Side-chain choices in a nanobody against a DUF86 domain-containing protein

The target was a DUF86 domain-containing protein from Pseudomonadota: MKRHARRVPERIQDVLEAIGNIAADTQGMTEGEFLADGKTQRAVIESLIVMGEAANRIMRMDPGLEQTAPALWQHFRDAYDMRIILTHEYFRVDAALVWATVQHDLPAFKSELLRS

The starting binder was a nanobody (VHH): EVQLVESGGGVVQPGGSLRLSCAASGFTFSSYNMYWYRQAAGIERELIASIASDGETYYVKSVKGRFTISRDNSENTMYLQMNSLRAEDTGLYYCAKIPDYGYGPYSKWAKGLRYWGQGTLVTVSS

Folding the sequences together gives this model.
Amino acid sequence: MKRHARRVPERIQDVLEAIGNIAADTQGMTEGEFLADGKTQRAVIESLIVMGEAANRIMRMDPGLEQTAPALWQHFRDAYDMRIILTHEYFRVDAALVWATVQHDLPAFKSELLRS
Amino acid sequence: EVQLVESGGGVVQPGGSLRLSCAASGFTFSSYNMYWYRQAAGIERELIASIASDGETYYVKSVKGRFTISRDNSENTMYLQMNSLRAEDTGLYYCAKIPDYGYGPYSKWAKGLRYWGQGTLVTVSS
């Protein structure tokens, strides 16, 4: 009945750590506070970049995940696509989208990672 | 379906005022944060103000103190009161809703996908 969580493969541990750092950095904040806080925005954006780079590495190392875990695979692709924009067009980064990603997308991504 | 309709734009002299409206339908308006963006010619749409579902507001530096965002949840309408208008405020003004969960917010960064209206044009000219 009760099951211990299996260890997450080490190649996705960097993703979970980045998600955790973002959660810690935004803990207790409202959207308005985040939009006004350039320091926290920069810290969160850096962690999102790290997450997207790790996602790309996982996809390259284990391409079979596309077939066995398609929902998780889509999160990896989306994270890498976001990283491309964050690194190439940083002056056009929309903080409201960053906040929405943190609040709504990252919990779903984490949940998929832990199920795998 | 989500629809957002902006209105209230027009031509105004520097120092003048305009009030923009955003009529929303197709979603539970009171549950969502809402946003005003503007787009000057040749520039990407930029966030200028937001109002949270609980009423918390945010303004970018260039409009703070001159613009006031508000919402009427009973009328599913958001407003932007624009005072002390300047030539640099000229542009298309859009209201926006950030999309729900699913595959998407990351890829939307490449395409700027949000629920938008058609925009309302504000021209500040002497």

Numbering is sequential along each chain and follows no antibody scheme. Structures and outcomes alike were computed, not measured, with rankings reflecting how a prediction model rated each interface.

The site was mostly helical. At the start, the binder's CDR1 and CDR2 loops met target T30, E31, G32, L35 and A36, and framework Y37 hydrogen-bonded to target D94. CDR3 covered a hydrophobic stretch of the target that included M82, I85, L86 and L97, bordered by acidic D78 and D105. Each trial made substitutions in the best binder so far, called the parent.

Trial 1 changed Y to D at position 103 and R to N at position 114, both in CDR3. The variant ranked better and became the parent. Y103 had made no steady contact, and D103 only grazed target D105, while N114 gave up the arginine's salt bridge to target D94. These contacts do not explain the gain.

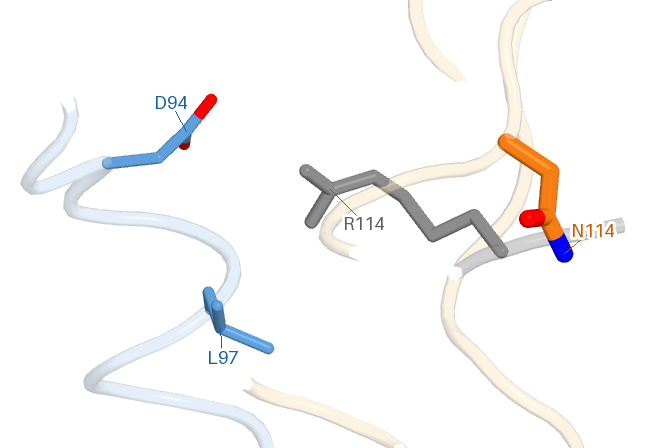
R to N at position 114 near target D94 and L97, with the old side chain gray, the new one orange and target residues blue. These views use one predicted model apiece and draw its polar contacts as dashes; the text goes by what most predictions agree on, which may be fewer bonds.

Trial 2 combined S to E at position 50 in CDR2 with G to N at position 112 in CDR3, and ranked far worse. The original residues had lightly touched target L35 and L97, respectively, and the variant could not be placed reliably. Larger polar groups may fit poorly beside these leucines, though neither substitution was tested alone.

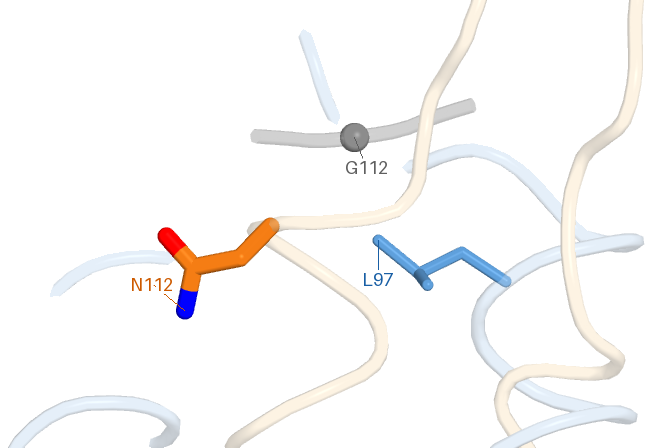
G to N at position 112 near target L97, overlaid on the parent's pose.

In trial 3, W to I at position 109 in CDR3 was predicted to be tolerated, ranking about level with the parent, which was retained. Isoleucine kept contact with target M82, I85, L97 and V98 but lost L86 and the hydrogen bond to T101. Elsewhere, binder E44 gained a salt bridge to target R92. An aliphatic side chain apparently could serve on this hydrophobic patch.

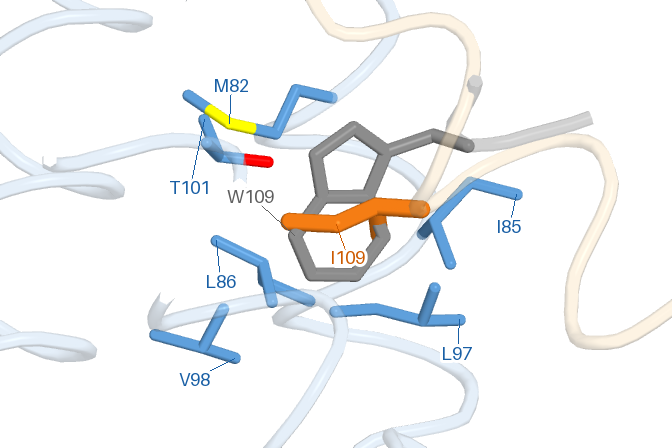
W to I at position 109 among target M82, I85, L86, L97, V98 and T101.

Trial 4 changed E to T at position 56 in CDR2, along with P to Y at position 99 and P to K at position 105 in CDR3. It ranked far worse. In the parent, E56 had hydrogen-bonded to target T30, P99 had brushed target L97, and P105 had rested against target D78 and D105. No dependable binding arrangement emerged, perhaps because replacing both prolines loosened the loop.

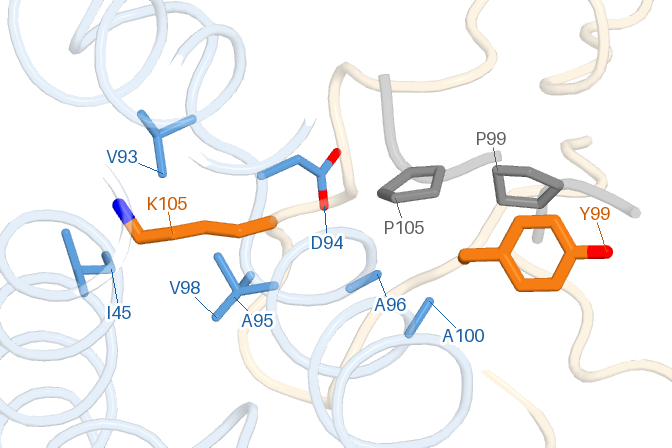
P to Y at position 99 and P to K at position 105, overlaid on the parent's pose, with target V93, D94, A96 and V98.

Trial 5 brought together Y to A at position 35 in CDR1, E to N at position 56 and K to N at position 108 in CDR3. The set was predicted to be severely damaging. It replaced the side chains that had hydrogen-bonded to target E31 and T30 and formed a salt bridge with target D105. The variant's placement was uncertain, and this trial could not apportion the loss.

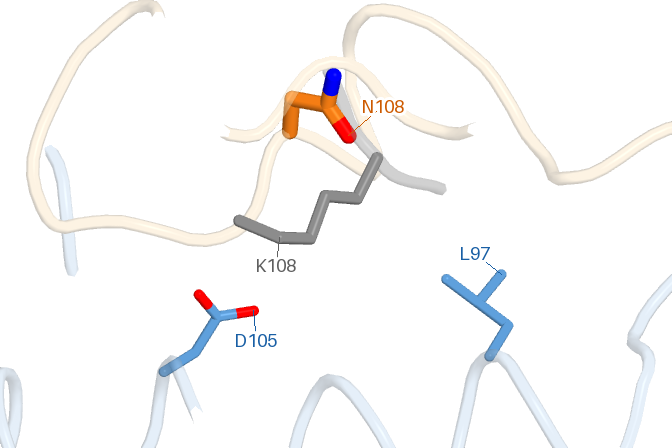
K to N at position 108 beside target L97 and D105.

Trial 6, Y to R at position 35 with S to M at position 50, ranked far worse. Y35 had lain against target E31 and A96, with S50 just reaching target L35. Arginine could in principle pair with that glutamate, yet no convincing complex was predicted, so opposite charge was apparently insufficient in this combination.

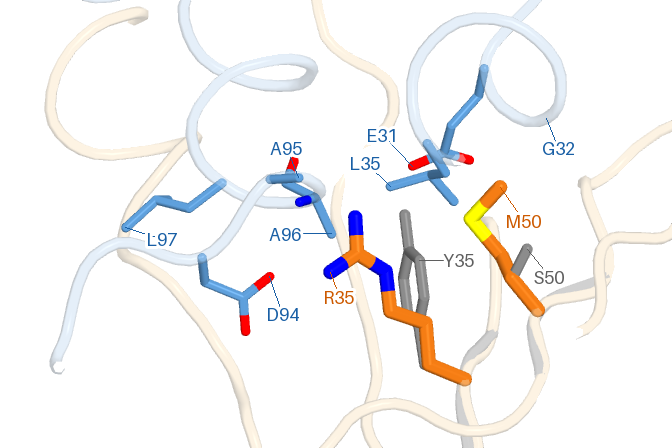
Y to R at position 35 and S to M at position 50 near target E31, L35 and A96, overlaid on the parent's pose.

In trial 7, I to N at position 98 in CDR3 ranked worse. The isoleucine had lacked a steady target contact, whereas asparagine touched target I85 and hydrogen-bonded to target E89. However, the binder sat differently on the target, so these contacts were not simple additions to the existing interface.

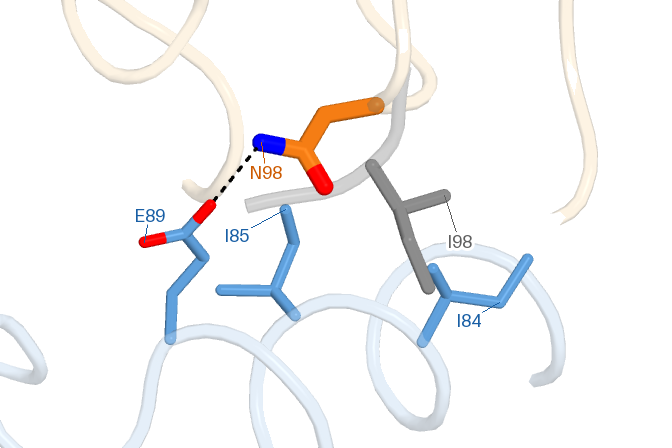
I to N at position 98 near target I84, I85 and E89, with the parent overlaid on the new pose.

Trial 8 changed Y to F at position 106 in CDR3. This was predicted to be advantageous and was carried forward. Tyrosine had lain against target D78 and D81. Phenylalanine settled among target M51, D78, A79, M82, T101, D105, L106 and F109, with a backbone hydrogen bond to D105. The two side chains differ only by a hydroxyl, which is costly to bury without a partner, so its removal probably suited this largely hydrophobic pocket.

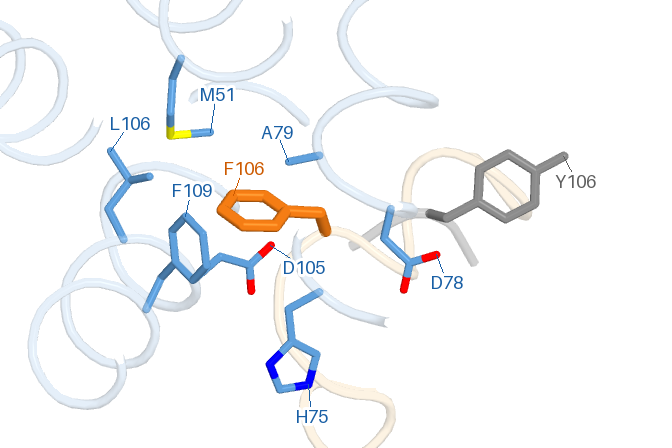
Y to F at position 106 among target M51, A79, L106 and F109, with the parent overlaid on the new pose.

Trial 9 paired E to D at position 56 with P to W at position 105, and the pair was predicted to be damaging. The shorter aspartate lost the hydrogen bond to target T30. Proline had touched target H75 and F109, but tryptophan entered the pocket, and binder F106 lost target M51, A79 and M82. Either the missing bond or competition between the rings could account for the decline.

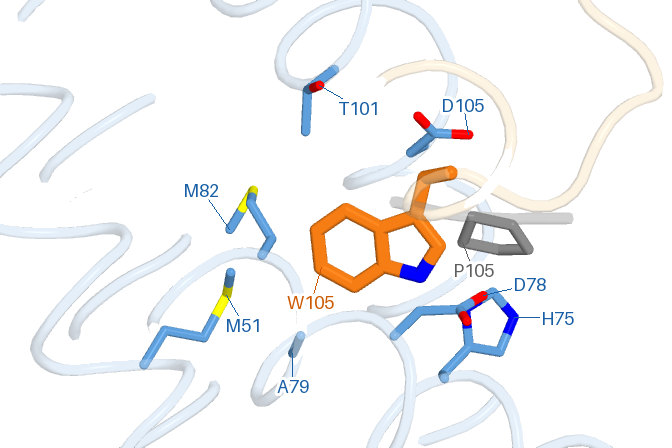
P to W at position 105 near target M51, H75, A79 and M82, with the parent overlaid on the new pose.

With S to K at position 50 and S to R at position 107 in CDR3, trial 10 ranked far worse. The serines had made only glancing contact with target L35 and D78, respectively, and the variant had no trustworthy pose. Long, charged side chains may have been too bulky here, despite the acidic surface.

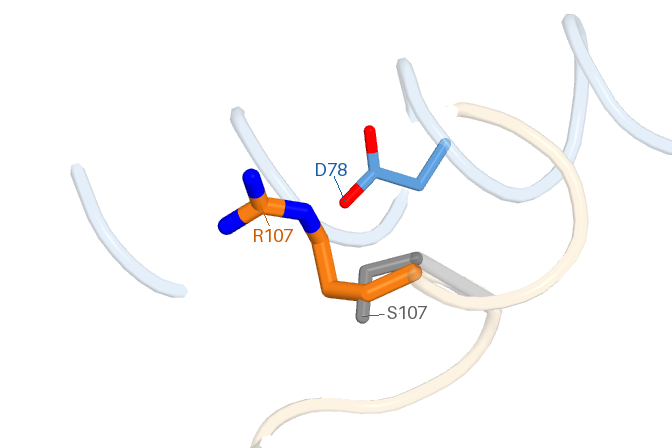
S to R at position 107 beside target D78.

Trial 11 tested Y to A at position 35 alone, which was predicted to be highly damaging. Alanine has neither the hydroxyl that bonded to target E31 nor the ring that lay against target E31 and A96, and the binder could no longer be positioned with confidence. This substitution may therefore have been enough to cause the drop in trial 5.

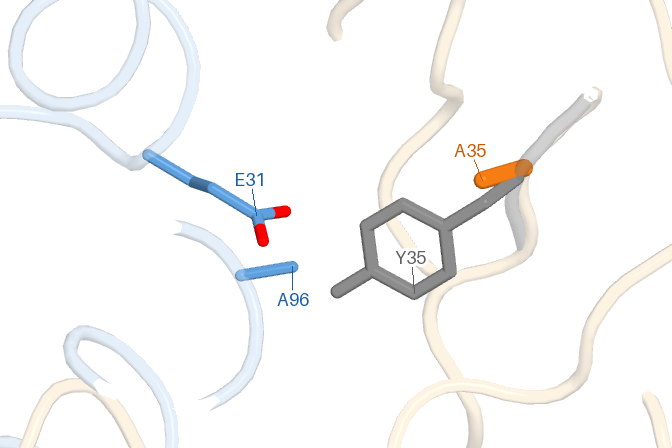
Y to A at position 35 near target E31 and A96, overlaid on the parent's pose.

In trial 12, W to F at position 109 ranked worse. Phenylalanine kept the hydrophobic contacts with target M82, I85, L86, L97 and V98, and touched T101 without hydrogen-bonding to it. Isoleucine had lost the same bond without penalty in an earlier parent, so the contacts do not fully explain this result.

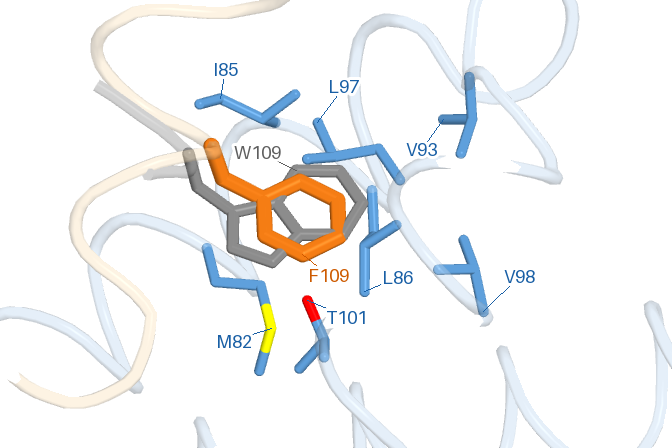
W to F at position 109 among target M82, I85, L86, L97 and T101.

Trial 13 changed P to W at position 105, K to R at position 108 and W to F at position 109, and was predicted to be damaging. R108 kept the salt bridge to target D105 but lost contact with target L97, and binder F109 lacked the bond to target T101. W105 again occupied the pocket, while binder F106 lost target M51, A79 and T101, suggesting the same competition as in trial 9.

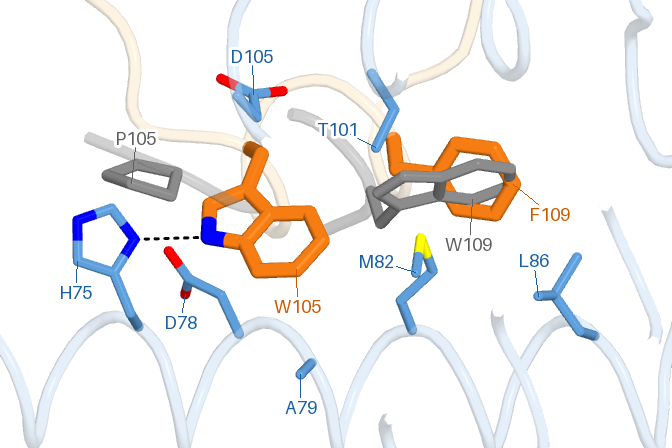
W to F at position 109 and P to W at position 105 near target H75, D78, M82 and T101.

Trial 14 changed P to W at position 105, K to Y at position 108 and W to L at position 109. It ranked better and became the parent. Here W105 stayed outside the pocket, hydrogen-bonding to target H75 and resting against target A108 and F109, so binder F106 kept its place. Y108 traded the salt bridge for broad contact with target L97, A100, T101, H104 and D105. The smaller L109 still reached target M82, L86 and L97. The side chains seem to have fitted together, and none can be credited alone.

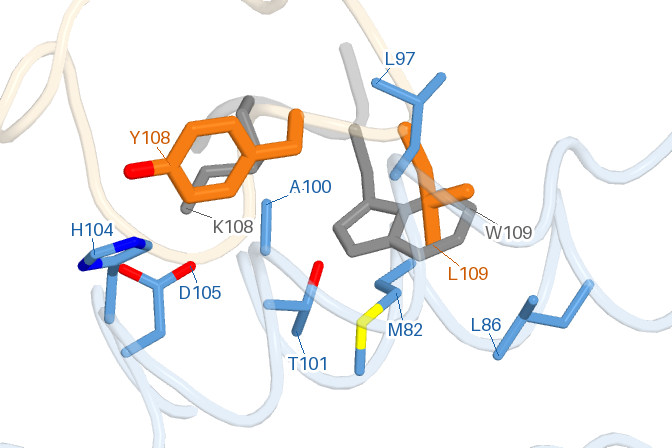
W to L at position 109 and K to Y at position 108 near target M82, L86, L97, H104 and D105.

Trial 15, E to Y at position 56 with Y to T at position 58 in CDR2, ranked far worse. E56 had hydrogen-bonded to target T30 and the backbone of G32. Y58 had bonded to the backbone of target L35 and covered L35 and A36. The variant found no reliable orientation, plausibly because threonine lacks tyrosine's reach and tyrosine cannot mimic a carboxylate.

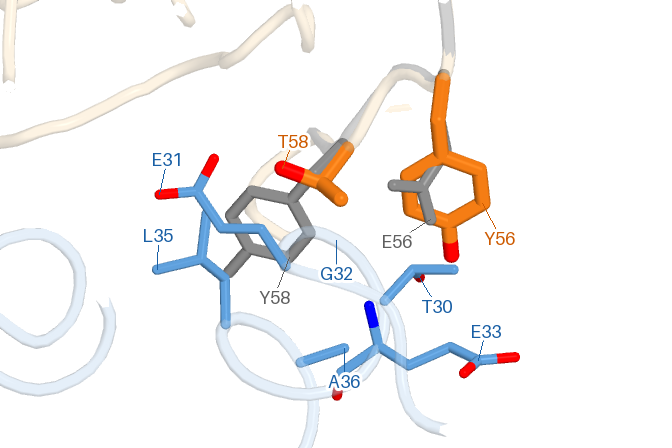
E to Y at position 56 and Y to T at position 58 near target T30, G32, L35 and A36, overlaid on the parent's pose.

The best design overall came from trial 14 and carried D103, W105, F106, Y108, L109 and N114. It ranked far better than the start, with a moderately confident predicted interface.

Its sequence was: EVQLVESGGGVVQPGGSLRLSCAASGFTFSSYNMYWYRQAAGIERELIASIASDGETYYVKSVKGRFTISRDNSENTMYLQMNSLRAEDTGLYYCAKIPDYGDGWFSYLAKGLNYWGQGTLVTVSS

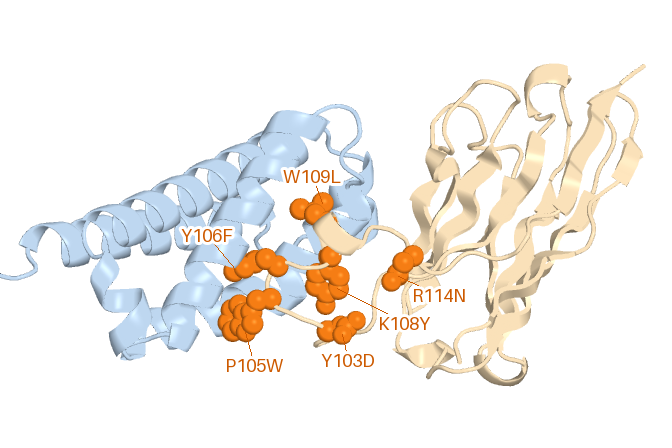
The whole final complex, with the target pale blue, the binder pale orange and side chains that differ from the start as orange spheres.

Against this target, the predictions favored a hydrophobic CDR3 face supported by hydrogen bonds from the other loops. On the binder, position 106 did better with phenylalanine than tyrosine, filling the pocket around target M51, A79 and M82. Binder W105, Y108 and L109 were favored as a set, with the rings against target H75 and H104 and the leucine on the patch around target L86 and L97. Tyrosine was favored at binder position 35, facing target E31. The best design also kept E56 and Y58 against target T30 and L35, though these were only varied in combinations. The predictions argued against losing Y35, placing asparagine at position 98 or phenylalanine at 109, and using combinations that enlarged binder S50 or pushed F106 out of its pocket.